User: A tyrosine lies in the middle of this site on the target, an HTH lysR-type domain-containing protein from Clostridium. How does this 89-residue minibinder meet it?

Target: MTLQQLKYVIEVAERGSMSVAAKSLFIAQPSLSNAIKELEKEIKINIFIRSNKGIRISSEGREFLGYAKQVIKQVLKIWYKPRI

Starting binder: SAKEALKALQEKLRRAIEKRKKYARTDEEKEKVKEYLKALKEIDDALDDPDVELDEKAVIQALLAMVALIVLLRAIQRKKEEEEEEENN

A model of the two together, with the target as the first chain:
């Protein structure tokens, strides 16, 4: 999996909408959707659940994102100076 | 320190895999458990050795793969626990 794929997942999670996230990332929505589907297939976890009311994060998706953000934060502390 | 924080994160990931390795069902999942535990040890040893250089992106990608395995094993654990509850009802 790539850091770009993770950036896409995080943006969709924050926006709560595939279309809004695609606009924010300046990419086509089909490209965003396909990138997320490829990540989900690779890790064998459905991060997002589609429903009649839109998109939400699965229980497994919340766990994955929680750990993933912590991994990024800790590795960046070693190679880069914290900005906060 | 940042090094101590990363070592703590790796220990957390190691414990999470160890706790759930029994839920690895396929040969592929079992091989990933063995491979990732070995990789965690290699990264931990490298952090203690000033002569060893670690590639930031390689470390991030490896740890993220381990996170994905942990989440998958937890999902398998939940399905197995749900099946046991259904059998008992």
């Amino acid at each position: 999996m790539t850091l770009q794929q993770l950036k896409y997942v995080i943006e969709v999670a924050e926006r709560g909408s595939m279309s809004v996230a695609a606009k924010s990332l300046f990419i086509a929505q089909p490209s965003l959707s396909n990138a997320i589907k490829e990540l989900e297939k690779e890790i064998k976890i459905n991060i997002f659940i589609r429903s009649n009311k839109g998109i939400r994060i699965s229980s497994e998706g919340r766990e994955f994102l929680g750990y993933a953000k912590q991994v990024i934060k800790q590795v960046l502390k070693i190679w880069y100076k914290p900005r906060i | 320190s940042a090094k101590e924080a990363l070592k703590a994160l790796q220990e957390k990931l190691r414990r999470a895999i160890e706790k759930r390795k029994k839920y690895a069902r396929t040969d592929e999942e079992k091989e990933k458990v063995k491979e990732y535990l070995k990789a965690l040890k290699e990264i931990d040893d490298a952090l203690d050795d000033p002569d060893v250089e670690l590639d930031e992106k390689a470390v991030i990608q490896a740890l993220l793969a381990m996170v994905a395995l942990i989440v998958l094993l937890r999902a398998i654990q939940r399905k197995k626990e749900e099946e046991e509850e259904e059998e008992n009802n």

Expert: That tyrosine, target Y67, touches K12 and L13 on binder helix 1 and V67 on binder helix 3. Helix 3 also covers a nonpolar stretch that includes target F64, V71 and V75, with salt bridges at the edge. All structures and outcomes here are computational estimates, and none has been measured. Each candidate is compared with the baseline, the best design so far.

User: What does A2→P do?

Expert: It ranks about the same, so the baseline stays. Proline touches target K77 and I78, as alanine does. It probably fits because the first turn of a helix has no need of the backbone hydrogen bond donor that proline lacks.

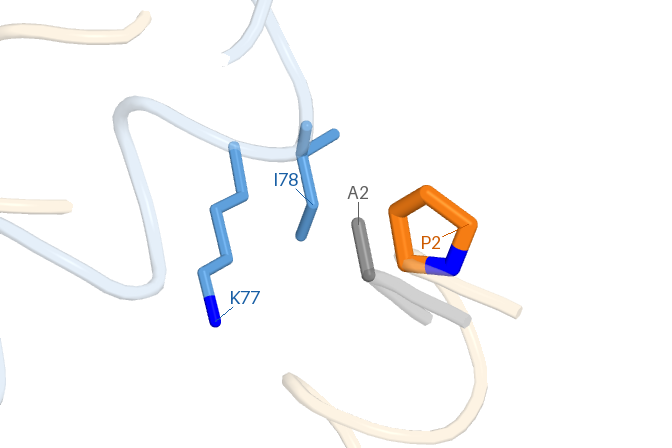
Binder A2→P is shown by target K77 and I78, with the old side chain gray, the new one orange and target residues blue. Only one of the repeated predictions is pictured each time, with dashes for its possible hydrogen bonds; the description keeps to bonds found in a majority of the models.

User: And A2→N with L63→K?

Expert: Predicted affinity is far lower, and no reliable pose emerges. In the baseline, binder A2 meets target K77 and I78, while L63 on helix 3 rests against target V71. Burying a charge there is a plausible cause, but neither replacement is isolated.

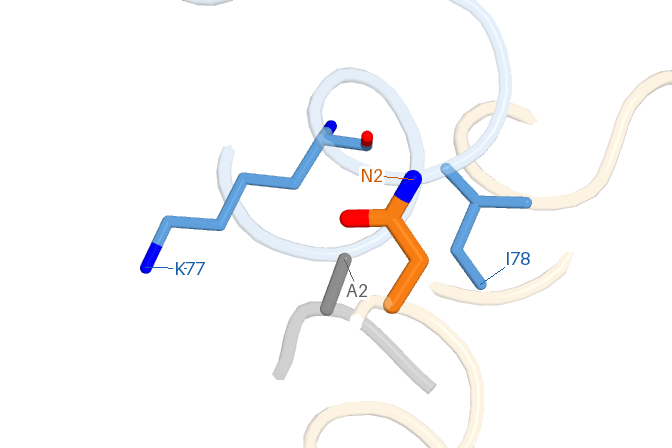
Binder A2→N appears by target K77 and I78, with the candidate laid onto the earlier design's pose.

User: What about K12→H with L64→D?

Expert: The pair ranks far worse, and its placement is uncertain. Binder K12 originally touches target Y67, and L64 nestles among target M1, L6, A68 and V71. Aspartate would shed water there with little compensation, though the histidine may also contribute.

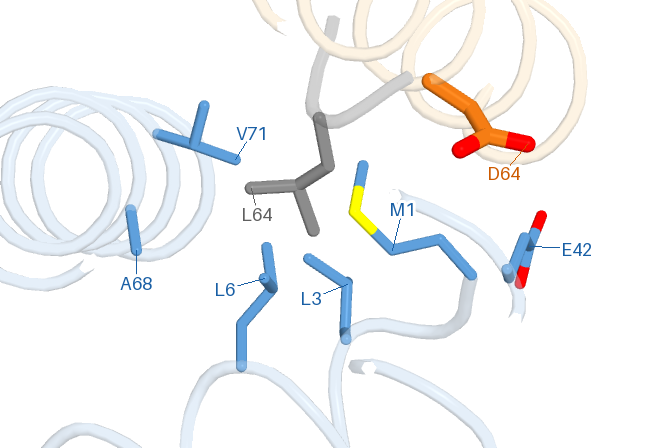
Binder L64→D is shown among target M1, L3, L6, E42, A68 and V71.

User: How does L9→K fare?

Expert: It is predicted to bind more weakly. The leucine on helix 1 lies against target Q70, V71 and Q74. With no dependable pose for lysine, I can only infer that a charge suits this patch poorly.

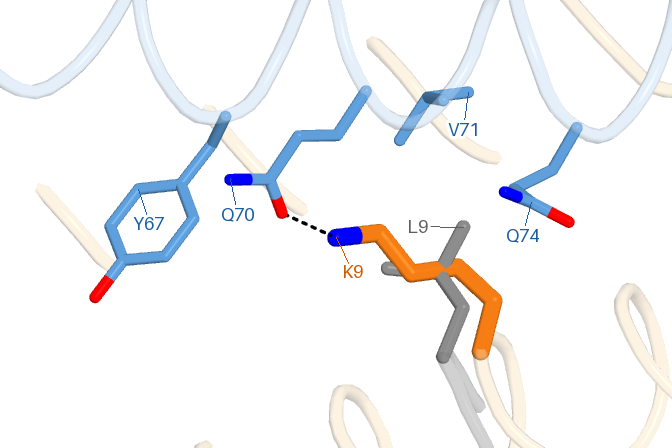
Binder L9→K faces target Y67, Q70, V71 and Q74.

User: What happens with I76→K?

Expert: Predicted affinity is essentially unchanged, and the baseline keeps isoleucine. Neither side chain at this helix 3 position makes a lasting contact with the target, which probably explains the tolerance for charge.

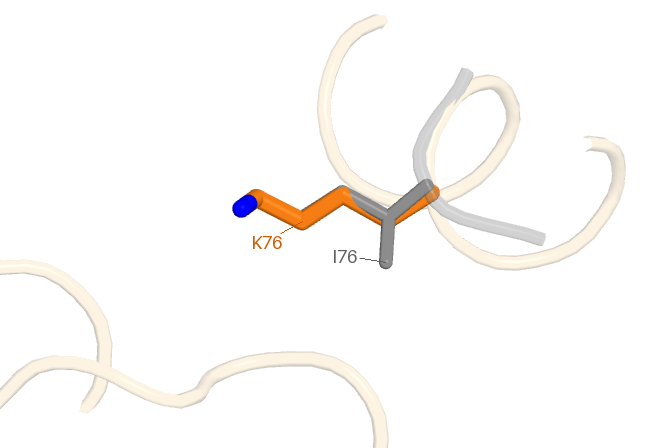
Binder I76→K has no target residue near enough to draw.

User: And L13→F?

Expert: The calculation disfavors it. Leucine on helix 1 touches target Y67, and phenylalanine adds target V71. Elsewhere, binder K12 gains a hydrogen bond to target Q70, but binder K32 approaches the like charge of target K44. Binder A2, L54 and L64 lose target K77, W79 and A68, respectively. The larger ring may shift the whole interface.

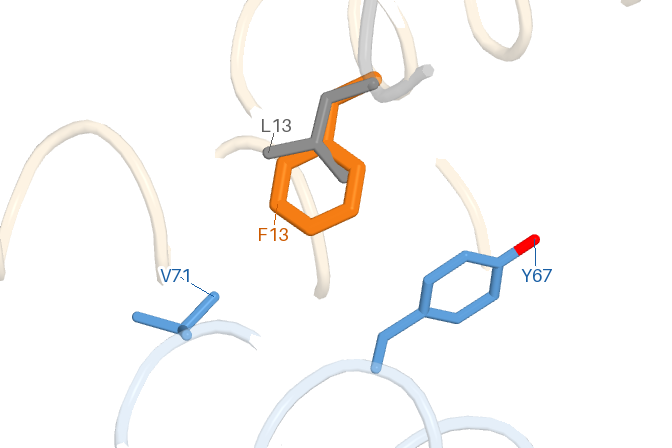
Binder L13→F sits beside target Y67 and V71.

User: What does L9→F do?

Expert: It is predicted to bind more tightly and becomes the baseline. Phenylalanine keeps leucine's contacts with target Q70, V71 and Q74 and also reaches Y67. Contact between the two aromatic rings is a likely source of the gain, and a preference for nonpolar surface fits the lysine result too.

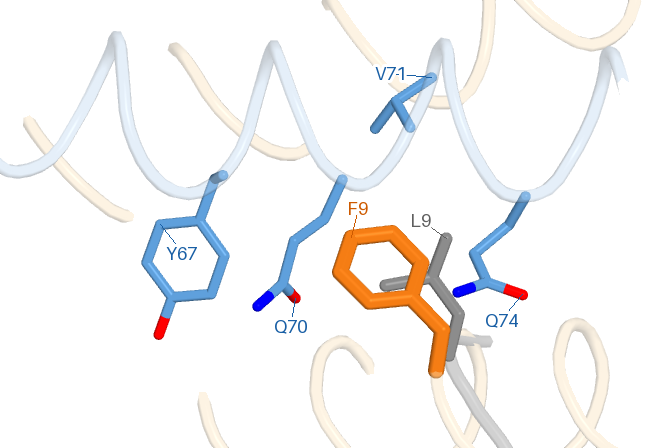
Binder F9, from L9→F, is shown with target Y67, Q70, V71 and Q74.

User: How about K57→E?

Expert: The ranking hardly moves, so lysine stays. Neither residue at this helix 3 position engages the target consistently, so reversing the charge seems to have little to act on.

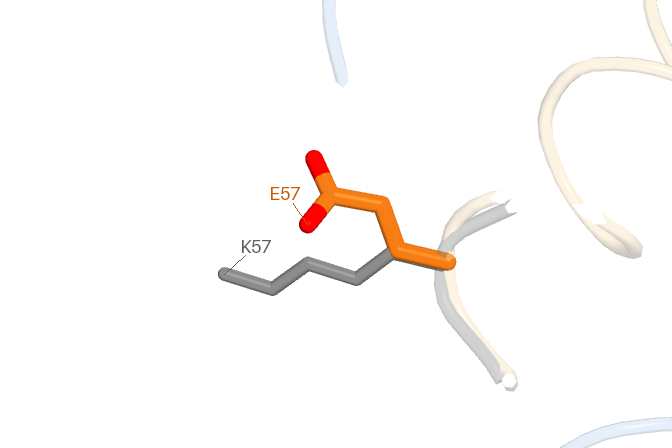
Binder K57→E is shown with no target residue in drawing range.

User: And I60→L?

Expert: It ranks level with the baseline and is not kept. Isoleucine on helix 3 touches target L3 and V75, and leucine adds V71 and I72. The two are equally sized and nonpolar, and the wider reach brings no evident gain.

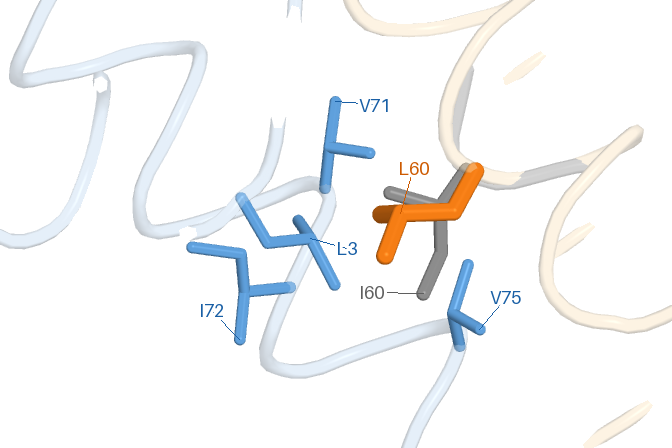
Binder I60→L lies among target L3, V71, I72 and V75.

User: What happens with A5→D?

Expert: Predicted affinity is higher, and D5 joins F9 in the baseline. Alanine on helix 1 only grazes target Q74, whereas aspartate forms a salt bridge with target K77. Another appears between binder R20 and target E63. Pairing opposite charges at the rim, where they can stay partly hydrated, plausibly explains the gain.

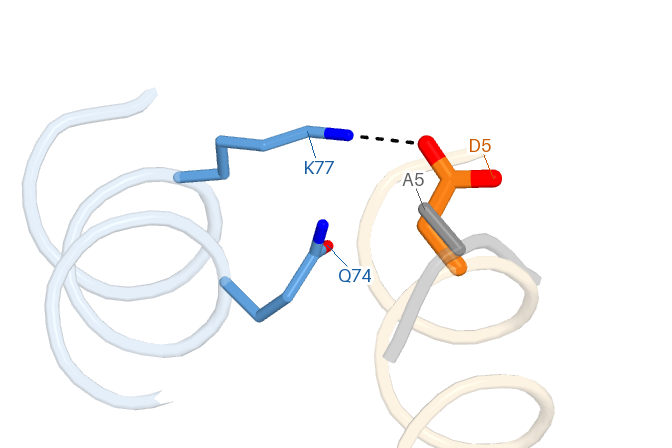
Binder A5→D is drawn with target Q74 and K77.

User: What about D5→E with L64→Q?

Expert: This candidate is predicted to bind far more weakly, with no trustworthy pose. Glutamate keeps the charge that pairs with target K77, although its reach differs. Glutamine brings a polar amide to the pocket of target M1, L6, A68 and V71. As with aspartate, I suspect the polarity at binder position 64, but neither candidate isolates it.

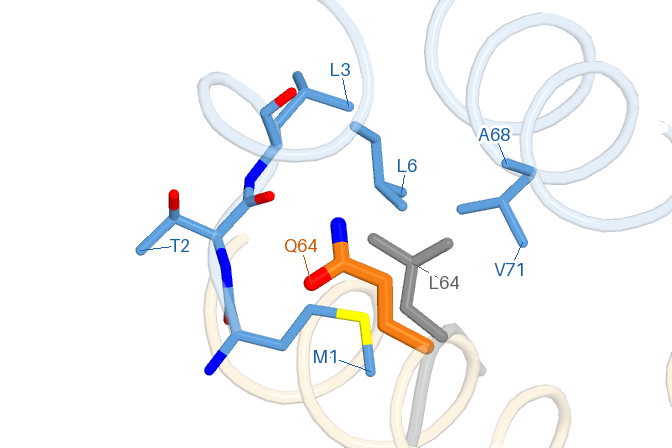
Binder L64→Q appears among target M1, T2, L3, L6, A68 and V71.

User: How does A2→P fare on this baseline?

Expert: Again the calculation has no real preference, and alanine stays. Both residues touch target K77 and I78, so the start of helix 1 appears to accept either.

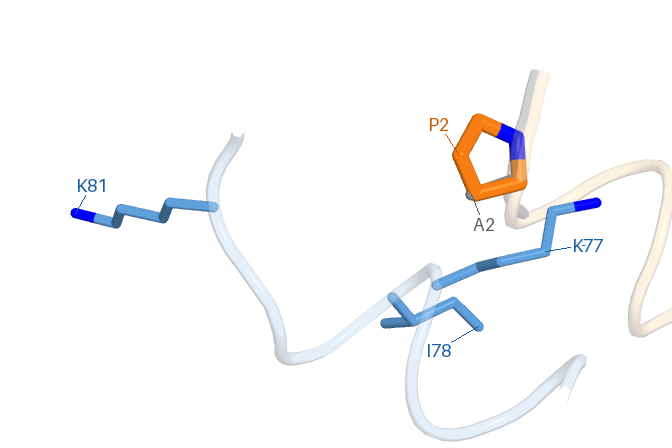
Binder A2→P is shown near target K77, I78 and K81.

User: And V67→A with A68→L?

Expert: Together they rank worse. On helix 3, binder position 67 keeps target Y67 but loses F64, while position 68 keeps target I43 and picks up F64. The salt bridges from binder R20 and E28 to target E63 and K44 disappear. Moving bulk along the helix may change how it seats, though either replacement could be responsible.

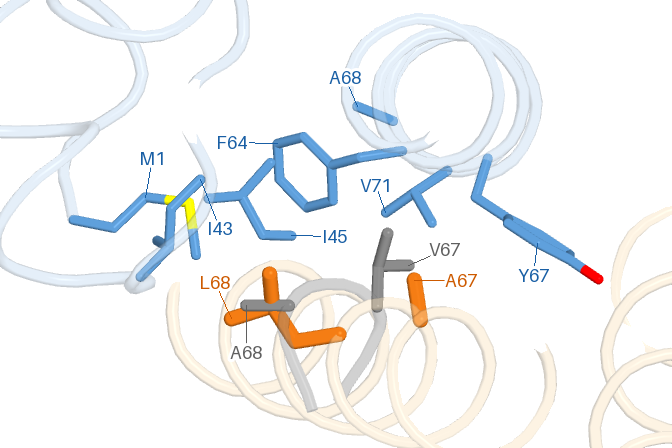
Binder V67→A and A68→L face target M1, I43, I45, F64, Y67, A68 and V71.

User: What does D5→L do?

Expert: It is predicted to weaken binding greatly. The salt bridge to target K77 goes, and leucine merely brushes Q74 and K77. Binder F9 also loses target Y67, and binder R78 takes over from R20 at target E63. Since aspartate outranks both alanine and leucine, this position seems to reward negative charge.

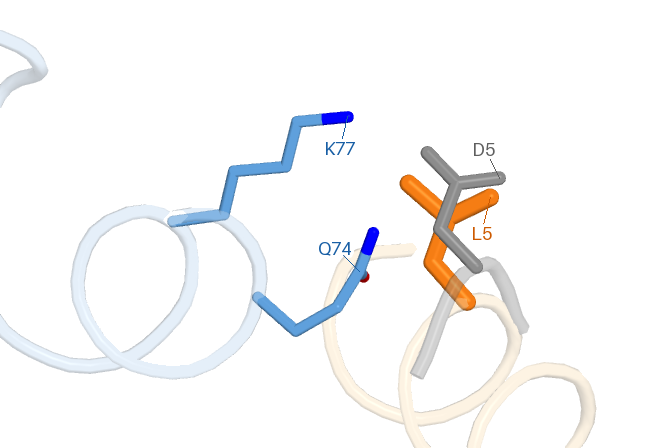
Binder D5→L sits by target Q74 and K77.

User: How about E56→F?

Expert: Predicted affinity is about the same, so glutamate remains. Near the start of helix 3, glutamate leans on target W79, while phenylalanine also covers V75 and L76. The contacts do not explain why that added nonpolar surface brings no benefit.

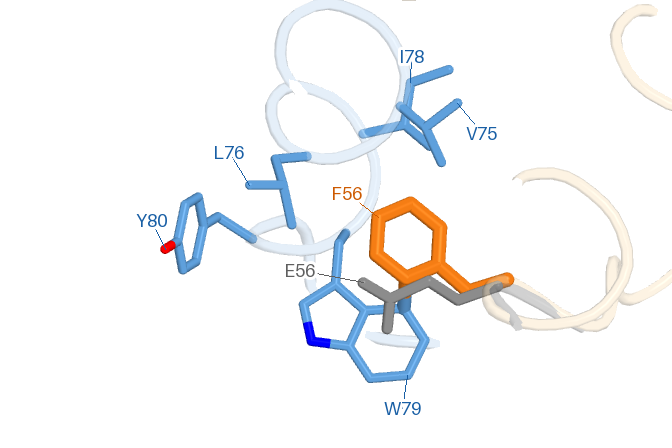
Binder E56→F is drawn with target V75, L76, I78, W79 and Y80.

User: And Q61→L?

Expert: It is disfavored by the calculation. Glutamine on helix 3 scarcely reaches target M1, while leucine settles against M1, T2 and L3. Other contacts form too, but binder L13 loses target Y67 and binder R20 loses its bridge to target E63. The gains along helix 3 may come at the expense of helix 1.

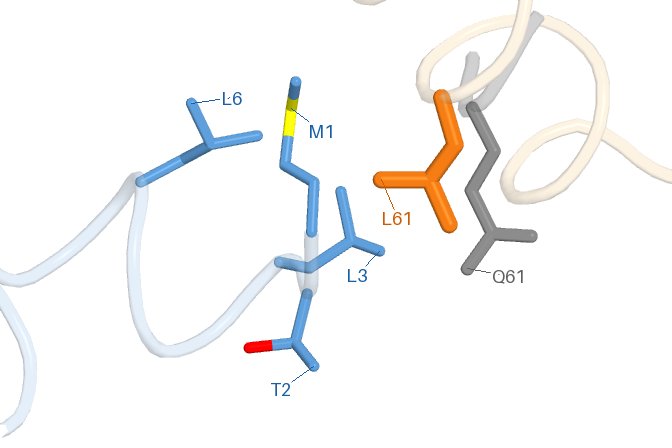
Binder Q61→L lies beside target M1, T2, L3 and L6.

User: What happens with E56→M and I60→L?

Expert: The pair is predicted to strengthen binding, and both enter the baseline. Methionine keeps glutamate's contact with target W79 and adds V75 and I78. Leucine touches target L3, I72 and V75, as isoleucine does in the preceding baseline, and binder K57 replaces L54 against target W79. Flexible methionine may fit this nonpolar patch better than phenylalanine, which misses I78. I60→L alone is neutral on an earlier baseline, but E56→M is not isolated, so the credit belongs to the pair.

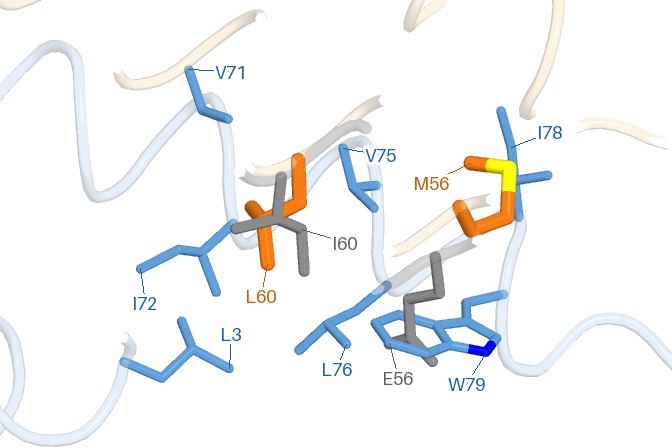
Binder E56→M and I60→L are shown with target L3, V71, I72, V75, L76, I78 and W79.

User: What about A2→P with L13→F?

Expert: This candidate ranks worse. Proline keeps target K77 and adds I78, while binder position 13 trades target Y67 for V71. Binder F9 and K12 lose Y67 too, and the bridge from binder R20 to target E63 breaks. The earlier single replacements point to phenylalanine as the likelier cause.

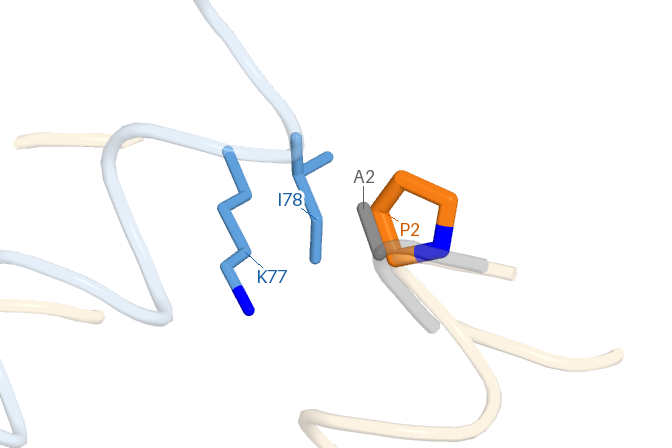
Binder A2→P appears next to target K77 and I78.

User: And L13→F with Q77→R?

Expert: Predicted affinity is lower, so the baseline stands. Binder position 77 on helix 3 has no stable target contact with either side chain. Binder F13 again meets target V71 in place of Y67, binder F9 loses Y67, and binder D5 loses its bridge to target K77. This suggests once more that a ring at position 13 unsettles its neighbors.

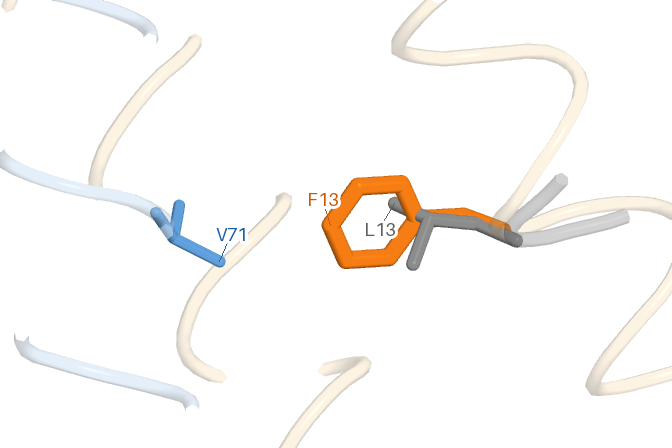
Binder L13→F is shown by target V71, with the old binder laid onto the new pose.

User: Which design ranks best overall?

Expert: The one carrying A5→D, L9→F, E56→M and I60→L. It ranks far better than the start, and its interface is predicted with confidence.

Final binder: SAKEDLKAFQEKLRRAIEKRKKYARTDEEKEKVKEYLKALKEIDDALDDPDVELDMKAVLQALLAMVALIVLLRAIQRKKEEEEEEENN

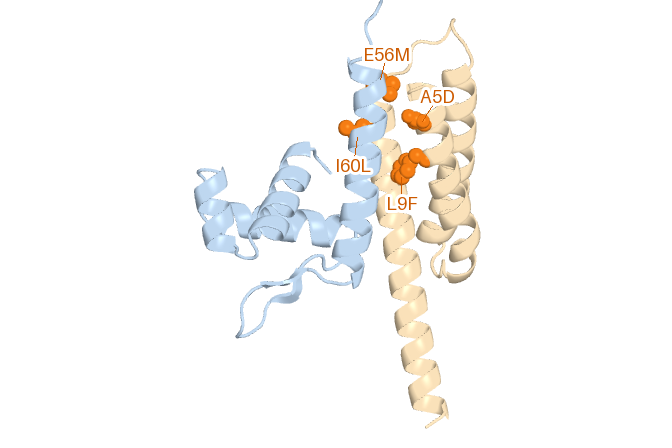
The final complex shows the target in pale blue and the binder in pale orange, with side chains that differ from the start as orange spheres.

User: What does this target want from a binder?

Expert: The predictions favor a nonpolar center with complementary charges around it. On binder helix 1, that means phenylalanine at 9 and leucine at 13 against target Y67, and aspartate at 5 facing target K77. On helix 3, they favor methionine at 56 together with leucine at 60, around target V75.

Binder L63, L64, V67, A68 and V71 form the rest of the modelled core. At the rim, binder R20 and R74 pair with target E63, binder R78 with target E60, and binder E28 with target K44, though no replacement tests these bridges directly. Binder positions 2, 57 and 76 tolerate proline, glutamate and lysine, respectively.

The calculation disfavors lysine at 9, phenylalanine at 13, and leucine at 5 or 61. Paired replacements also argue against charged or polar residues at 63 and 64, and against shifting bulk from 67 to 68. Added contacts alone are a poor guide, since several candidates gain them locally, lose established ones elsewhere and rank worse.